# Shaping a minibinder against ribosomal protein uL24

The binder in this tutorial covers a long surface of bacterial large ribosomal subunit protein uL24, made mostly of β-strands. Exposed backbone edges run beside hydrophobic side chains, with lysines at both ends of the site. The binder is a miniprotein of 63 residues. All structures and binding outcomes here come from computation, and none has been measured.

Target sequence: MKLKKGDNVFVIAGKSKGKTGEITAVIKKDDKVVVTGVNIAKHHLKPSRKAPHGGIMDIPAPIQASNLMVVCPHCGKIVRIAHKITKDAKERICSKCKGSLDVKEKNVKA

Starting binder: GYRVLRVLFEFDGEENEMPFRIKGEGFSFEFLLEEIMRIMYEMFKTYKVRKDVERAIREYKNQ

The two are predicted to dock like this:
Amino acid sequence: MKLKKGDNVFVIAGKSKGKTGEITAVIKKDDKVVVTGVNIAKHHLKPSRKAPHGGIMDIPAPIQASNLMVVCPHCGKIVRIAHKITKDAKERICSKCKGSLDVKEKNVKA
Amino acid sequence: GYRVLRVLFEFDGEENEMPFRIKGEGFSFEFLLEEIMRIMYEMFKTYKVRKDVERAIREYKNQ
């Protein structure tokens, strides 16, 4: 899977087409991801004495990675992920500006 | 308003997070947890729900 937690993505197909959001979960086995605010399913909660009309639970359902493109943090364009092979690793890069998509966090492991 | 229940789960050796947003009043935490466990089972075929969910909800309510 090319997508990683923290990537900002744009939905190119399906019911959520045109939406963007940040990946919070990656399900590699199924090639799916969970994106904040995207592909929201509504689950109805049954009524009770305290809740006579019930309620709604918004569920961010996993979405196929093939329905997504990355929003490049450098050029801001919606792009496919390209790869640059280095002596150490295969690096993800923006297909248009060639900037690194492997955004480094401050690597404090405490 | 609404309440957010953040479920932390492990899948493929990675820790993941899903925010469930609840609209409506009068639902106990136990009821909501049971619904979330059922949904997680259907979605990922798993019953694992971490107790971190309870802590995250409490922190949200106590803001």

In the starting model, the binder's second strand lies along the target, with R21 and K23 pairing backbone to backbone with target D58 and I56. Binder F20, I22, I36 and I39 cover the patch around target M57 and I59. At one end, binder F11 and F44 meet target I27; at the other, binder F27 rests against target L45 and A51.

Each variant is built from the best design so far, called the reference, and compared with it.

## 1. E25S

Once E25S is made, the binder is predicted to grip the target about as tightly as the reference does. Glutamate at this loop position only grazes target K50 and A51, and so does serine. The negative charge seems to contribute little despite the nearby lysine. The starting design remains the reference.

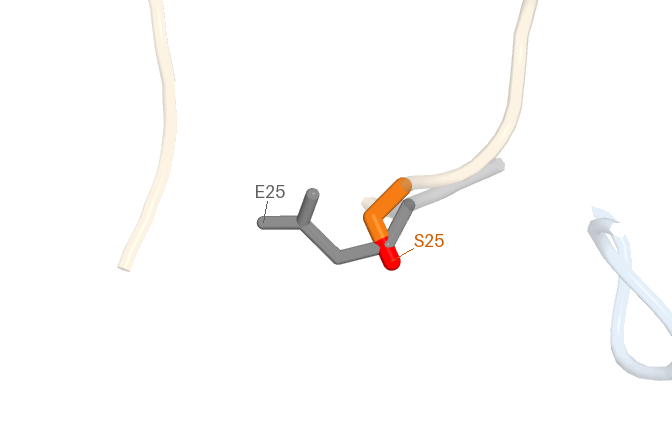
E25S, with the old side chain gray and the new one orange; target residues, blue in these close-ups, are too distant to appear here. Dashes in these pictures mark polar contacts in a single prediction; the description keeps to bonds found in a majority of the models.

## 2. I36E+M43L+F44I

Given I36E+M43L+F44I, the binder is expected to bind far worse. All three positions lie on its first helix, where I36 contacts target M57, M43 contacts target P62, and F44 spans target I27 and P62.

The variant cannot be placed reliably on the target, so its contacts are unknown. Burying a charge against methionine could be costly, as could shrinking the aromatic side chain, but these effects cannot be separated. The substitutions are dropped.

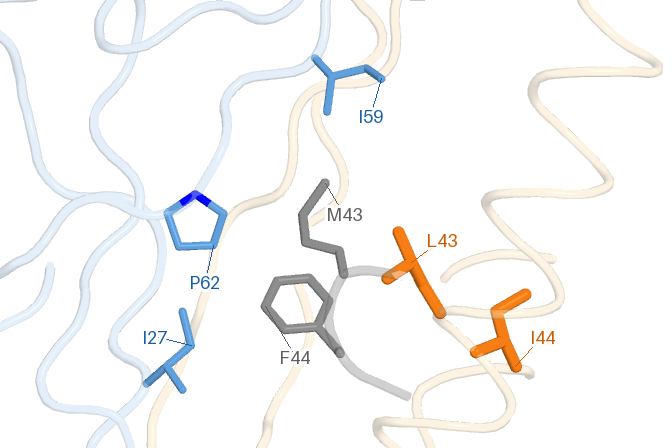
M43L and F44I, overlaid on the reference's pose, near target I27, I59 and P62.

## 3. F11R+E15N+L32H

Introduced into this binder, F11R+E15N+L32H is a large setback for predicted binding. In the reference, F11 on the first strand lies against target I27 and K29. E15 on the second strand only brushes target K5, as L32 on the first helix does target L45 and M57.

No dependable binding arrangement emerges. Arginine may be the problem, replacing a hydrophobic ring with positive charge near target lysines, though the other substitutions could contribute. None is kept.

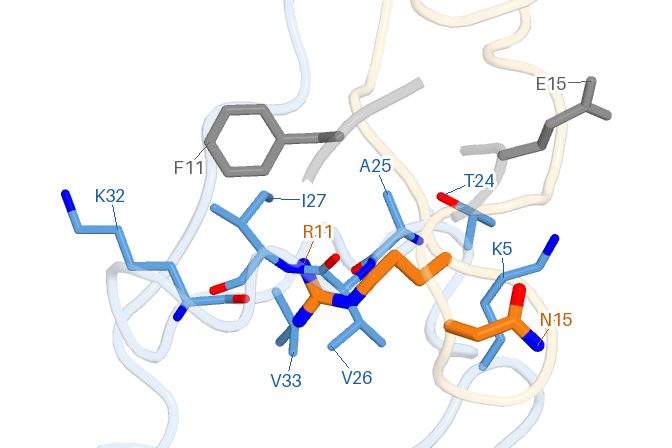
F11R and E15N, superimposed on the reference's pose, with target residues including K5, A25, V26 and I27.

## 4. I36Y

One would expect the I36Y variant to bind more weakly than the reference. From the first helix, isoleucine touches target M57, while tyrosine reaches target I59 too. However, binder M18 and P19 lose contact with target P60, and the backbone of binder E17 loses its hydrogen bond to target T24.

The larger ring probably crowds the neighboring strand, showing how a local gain can cost contacts elsewhere. I36 stays.

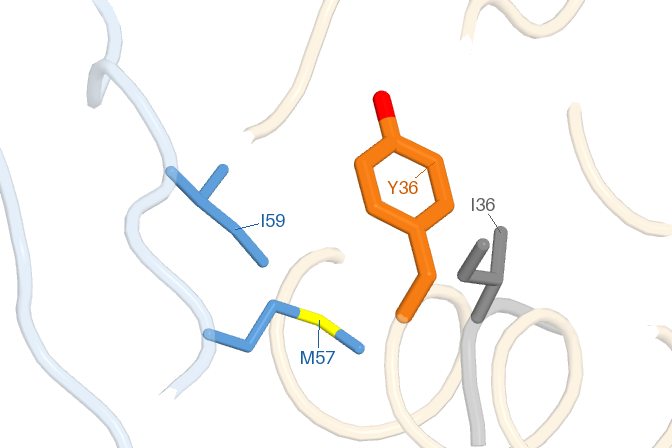
I36Y beside target M57 and I59.

## 5. D12L+F20Y+L32W

There is reason to expect that D12L+F20Y+L32W makes binding much weaker. Binder D12, in a loop, originally hydrogen-bonds to the backbone of target K28 and K29. Binder F20 covers target M57 and I59, while binder L32 is peripheral.

Leucine cannot make aspartate's side-chain hydrogen bonds, tyrosine brings a hydroxyl to a hydrophobic patch, and tryptophan needs extra room. With no trustworthy model of the complex, each is only a possible cause. The reference is unchanged.

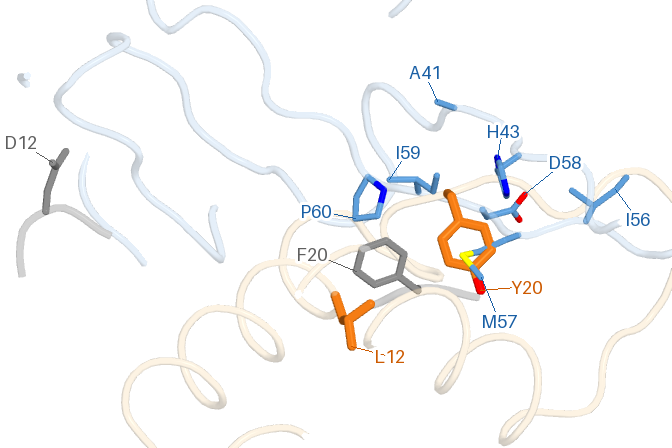
F20Y and D12L, placed in the reference's pose, with target residues including H43, M57, I59 and P60.

## 6. D12W+E35I+F44W

Once D12W+E35I+F44W is made, the predicted grip is far looser than the reference's. The variant removes the D12 carboxylate and also replaces helical E35, which hydrogen-bonds to target H43 and leans on target L45. It enlarges binder F44 beside target I27 and P62 as well.

Its placement is too uncertain to show whether lost polar groups or added bulk matter more, and it is set aside.

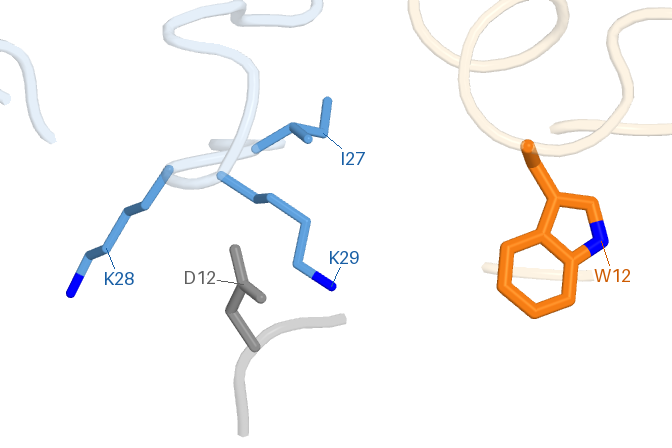
D12W, overlaid on the reference's pose, near target I27, K28 and K29.

## 7. I39L

Given I39L, the binder is predicted to bind much as before. Leucine occupies the same place on the first helix, against target H43 and I59. Binder M43 gains contact with target I59, while binder P19 loses target P60. This position appears indifferent to where the hydrophobic side chain branches, and I39 is retained.

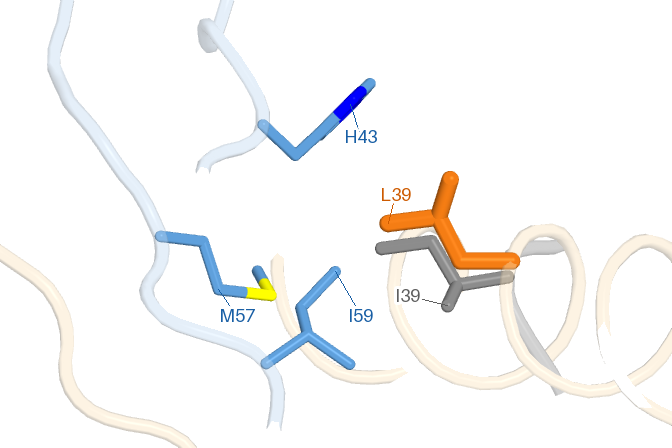
I39L with target H43, M57 and I59.

## 8. G26D+F27M+V53I

Introduced together, G26D+F27M+V53I is roughly neutral for modelled binding. In the binder's loop, G26 only skims target K50 and A51, whereas aspartate contacts target P52 and hydrogen-bonds to target H53. Methionine keeps F27's contacts with target L45 and A51 but loses target G54 and G55. Binder F31 gains target K50 and A51, and position 53 on the second helix makes no lasting contact in either form.

Gains and losses may cancel. The variant is not carried forward.

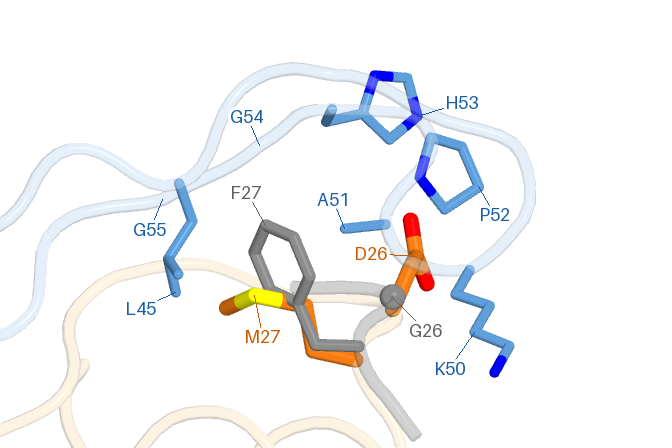
F27M and G26D beside target L45 and the stretch from K50 to G55.

## 9. E10P

One would expect the E10P variant to bind more tightly than the reference. Neither residue at this first-strand position steadily touches the target. Elsewhere, binder D12 gains a salt bridge with target K29, binder F20 reaches target P60, and binder T46 hydrogen-bonds to target D30.

Proline restricts the backbone and may help position the nearby D12 loop, so the benefit seems indirect. The E10P variant becomes the reference.

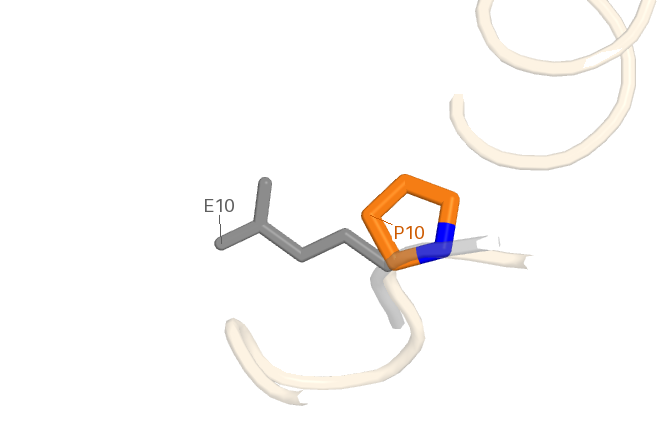
E10P, with no target residue near enough to be drawn.

## 10. D12F

There is reason to expect that D12F makes binding much weaker. Aspartate hydrogen-bonds to the backbone of target K28 and pairs with the charge of target K29. Phenylalanine can do neither and instead lies against target I27 and K29.

Binder F11 loses target I27, and the recently gained contacts of binder F20 and T46 disappear, although binder Y47 now meets target D30. Hydrophobic contact seems a poor replacement for this loop's polar attachment. D12 stays.

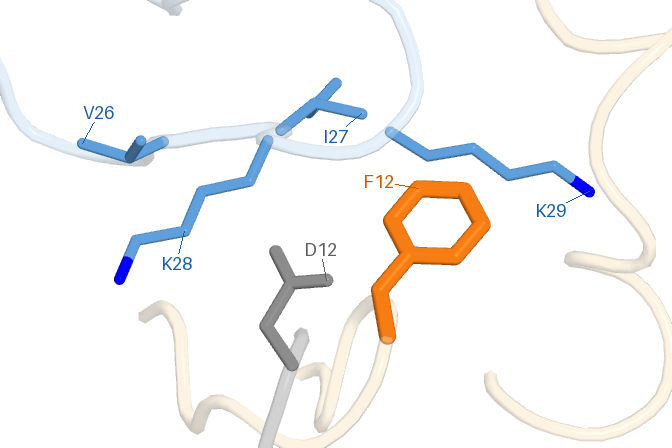
D12F with target V26, I27, K28 and K29.

## 11. K48D

Once K48D is made, the binder is predicted to grip more tightly than the reference. Lysine in this binder loop rests against target K29, while aspartate has no persistent target contact. Removing one of two adjacent positive charges plausibly relieves repulsion.

The backbones of binder D12 and E17 gain hydrogen bonds to target K28 and T24, respectively, and binder F31 meets target L45. The D12 salt bridge is lost, as are binder F20's contact with target P60 and binder F27's with target G55. K48D joins E10P in the reference.

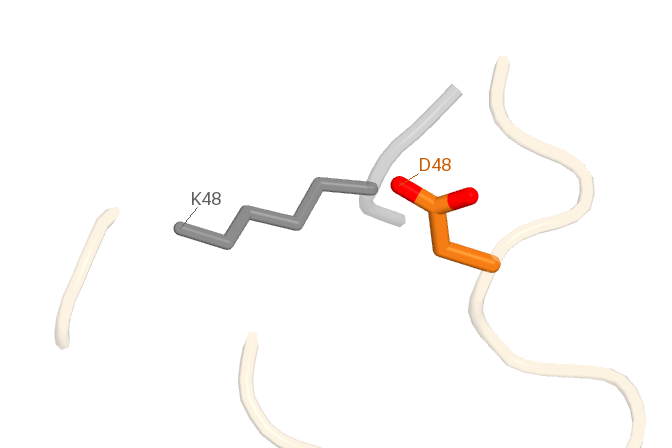
K48D, with the earlier binder overlaid on the new pose and no target residue close enough to show.

## 12. N16I+K23Q+F44Y

Given N16I+K23Q+F44Y, the binder is expected to bind far worse. On the second strand, isoleucine keeps N16's contact with target A25 but cannot hydrogen-bond to the backbone of target V26. Binder Q23 preserves the backbone pairing with target I56. Binder Y44 touches target I27 and P62, where the reference's F44 touches A25 and I27.

Binder D12 and E17 also lose their newly gained backbone bonds. The polar network seems to loosen, though no single substitution can be blamed. All three are discarded.

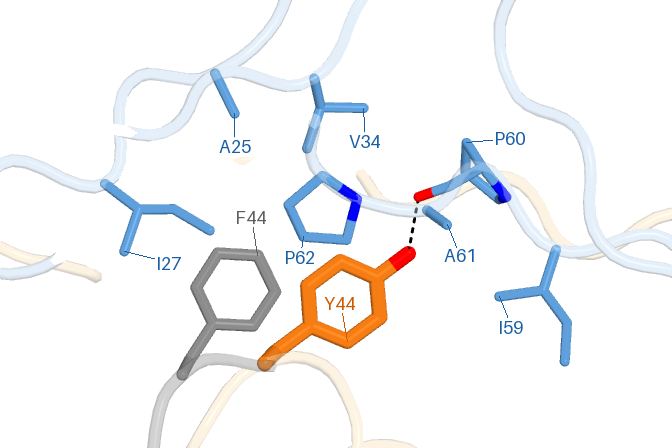
F44Y among target residues including A25, I27, I59 and P62.

## 13. N16E+F20V+F27Y

Introduced into the reference, N16E+F20V+F27Y is a major setback for computed binding. Binder E16 forms a salt bridge with target K5 but gives up the bond to target V26. Binder V20 still contacts target M57 and I59, with a smaller side chain. Binder Y27 adds hydrogen bonds to the backbone of target K46 and G55.

Despite further gains by binder M43, F44 and T46, backbone bonds from binder D12, E15 and E17 are lost. Those losses and thinner central packing may outweigh the additions. The reference stands.

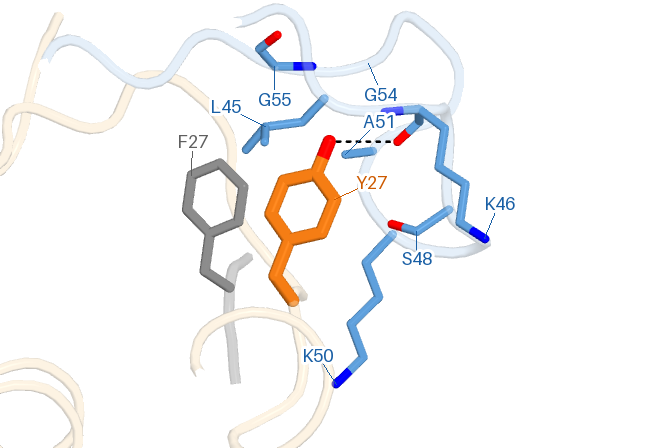
F27Y with target residues including L45, K46, S48, A51 and G55.

## 14. N16Q+Y47R+V49P

One would expect the N16Q+Y47R+V49P variant to bind more tightly than the reference. Glutamine retains an amide, and with it both the contact with target A25 and the hydrogen bond to target V26. Binder loop positions 47 and 49 have no steady target contact before or after, and binder E34 loses a salt bridge with target K50.

The contacts do not explain the gain, although proline might stiffen the loop. All three substitutions enter the reference.

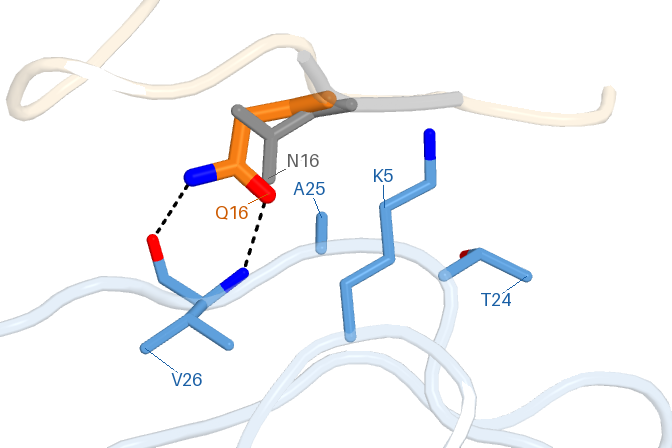
N16Q beside target K5, T24, A25 and V26.

## 15. G26E

There is reason to expect that G26E makes binding much weaker. Glycine lightly touches target K50 and A51, while glutamate finds no stable partner. Binder E25 now meets target A51 and H53, and binder E35 bonds to target H43. However, binder Y2 and D12 lose hydrogen bonds to target K42 and K28, and binder M18 leaves target V34.

Aspartate was tolerated here alongside other substitutions, so neither negative charge nor losing glycine is a sure explanation. The longer side chain may shift the loop. G26 stays.

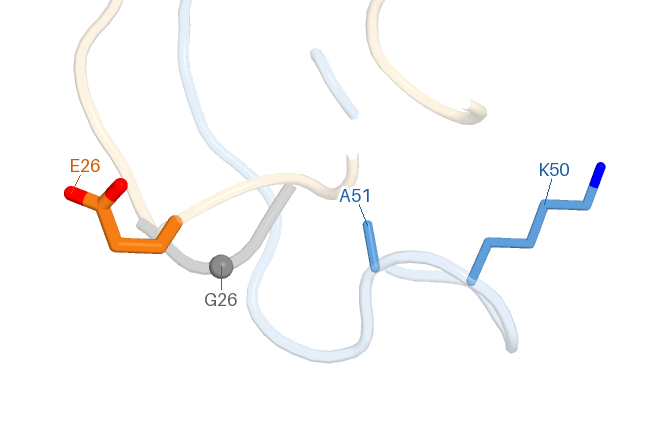
G26E near target K50 and A51.

## 16. I39W

Once I39W is made, the predicted grip is about as tight as the reference's. Tryptophan still contacts target H43 and I59, while binder M18 gains target P60 and binder E35 hydrogen-bonds to target H43. Together with I39L, this suggests a position with room for varied hydrophobic shapes but no reward for bulk. The reference keeps isoleucine.

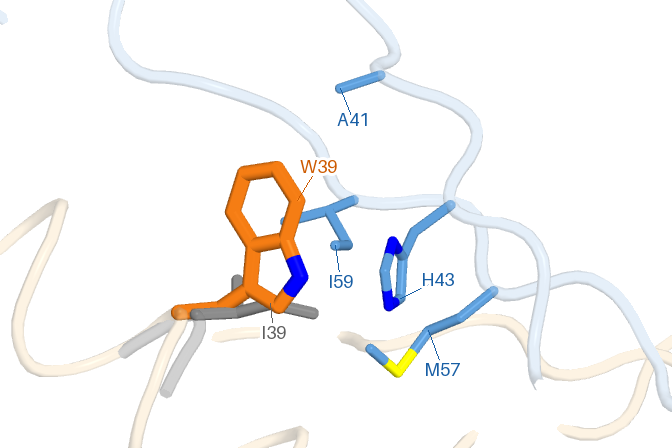
I39W with target A41, H43, M57 and I59.

## 17. D12W

Given D12W alone, the binder is predicted to bind far worse. Tryptophan lies against target I27 and K28, but the hydrogen bonds between this loop position and K28 vanish. Binder M18 loses target V34 and binder F44 trades target A25 for I59, while new contacts from binder E35 and M43 apparently fail to compensate.

As with D12F, a large ring seems unable to replace a small hydrogen-bond acceptor. The substitution is not kept.

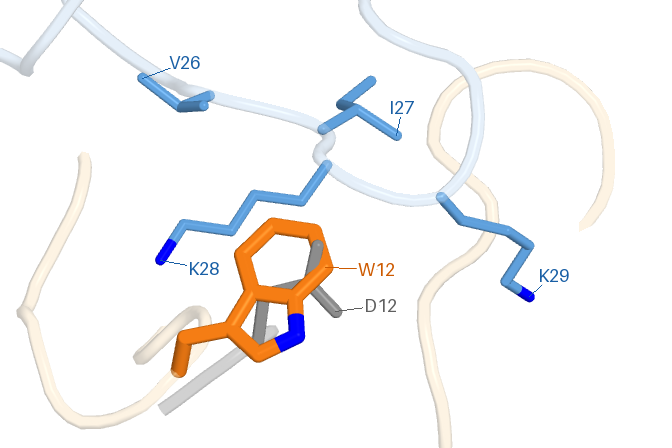
D12W beside target V26, I27, K28 and K29.

## The resulting design

The best design overall is variant 14, carrying E10P+N16Q+Y47R+K48D+V49P. It is predicted to bind far better than the starting binder, and its interface is modelled with confidence.

Final binder: GYRVLRVLFPFDGEEQEMPFRIKGEGFSFEFLLEEIMRIMYEMFKTRDPRKDVERAIREYKNQ

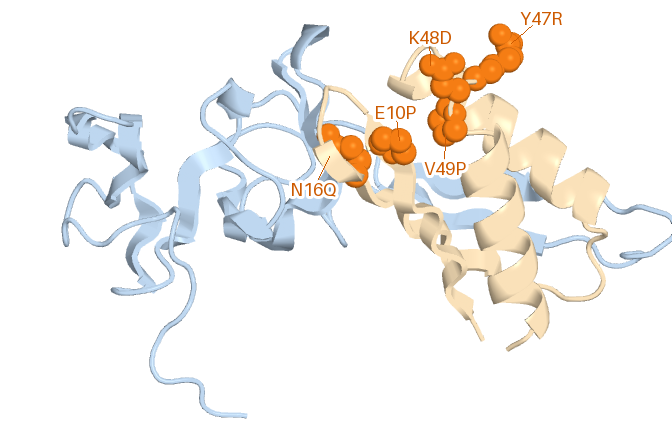
The final complex, with the target pale blue, the binder pale orange and the side chains that differ from the start as orange spheres.

## What this target wants from a binder

The predictions favor a binder strand paired with target I56 and D58 through the backbones of positions 23 and 21. Beside it, hydrophobic binder residues F20, I22, I36 and I39 cover target M57 and I59. Binder position 36 prefers isoleucine to bulky tyrosine, whereas position 39 accepts leucine or tryptophan. At the ends, the best design keeps aromatic F11 and F44 against target I27, and F27 against target L45 and A51.

Along target T24 to K28, the predictions favor hydrogen bonds to the backbone. Aspartate at binder position 12 is the clearest preference. An amide at binder position 16 also looks suitable, although that evidence comes only from combined substitutions.

The predicted gains come with changes mostly at the margins of the interface: proline at binder position 10, aspartate replacing the lysine beside target K29, and N16Q+Y47R+V49P as a group. The models disfavor aromatic residues at binder position 12, glutamate at position 26, and new side-chain contacts that come at the expense of backbone hydrogen bonds.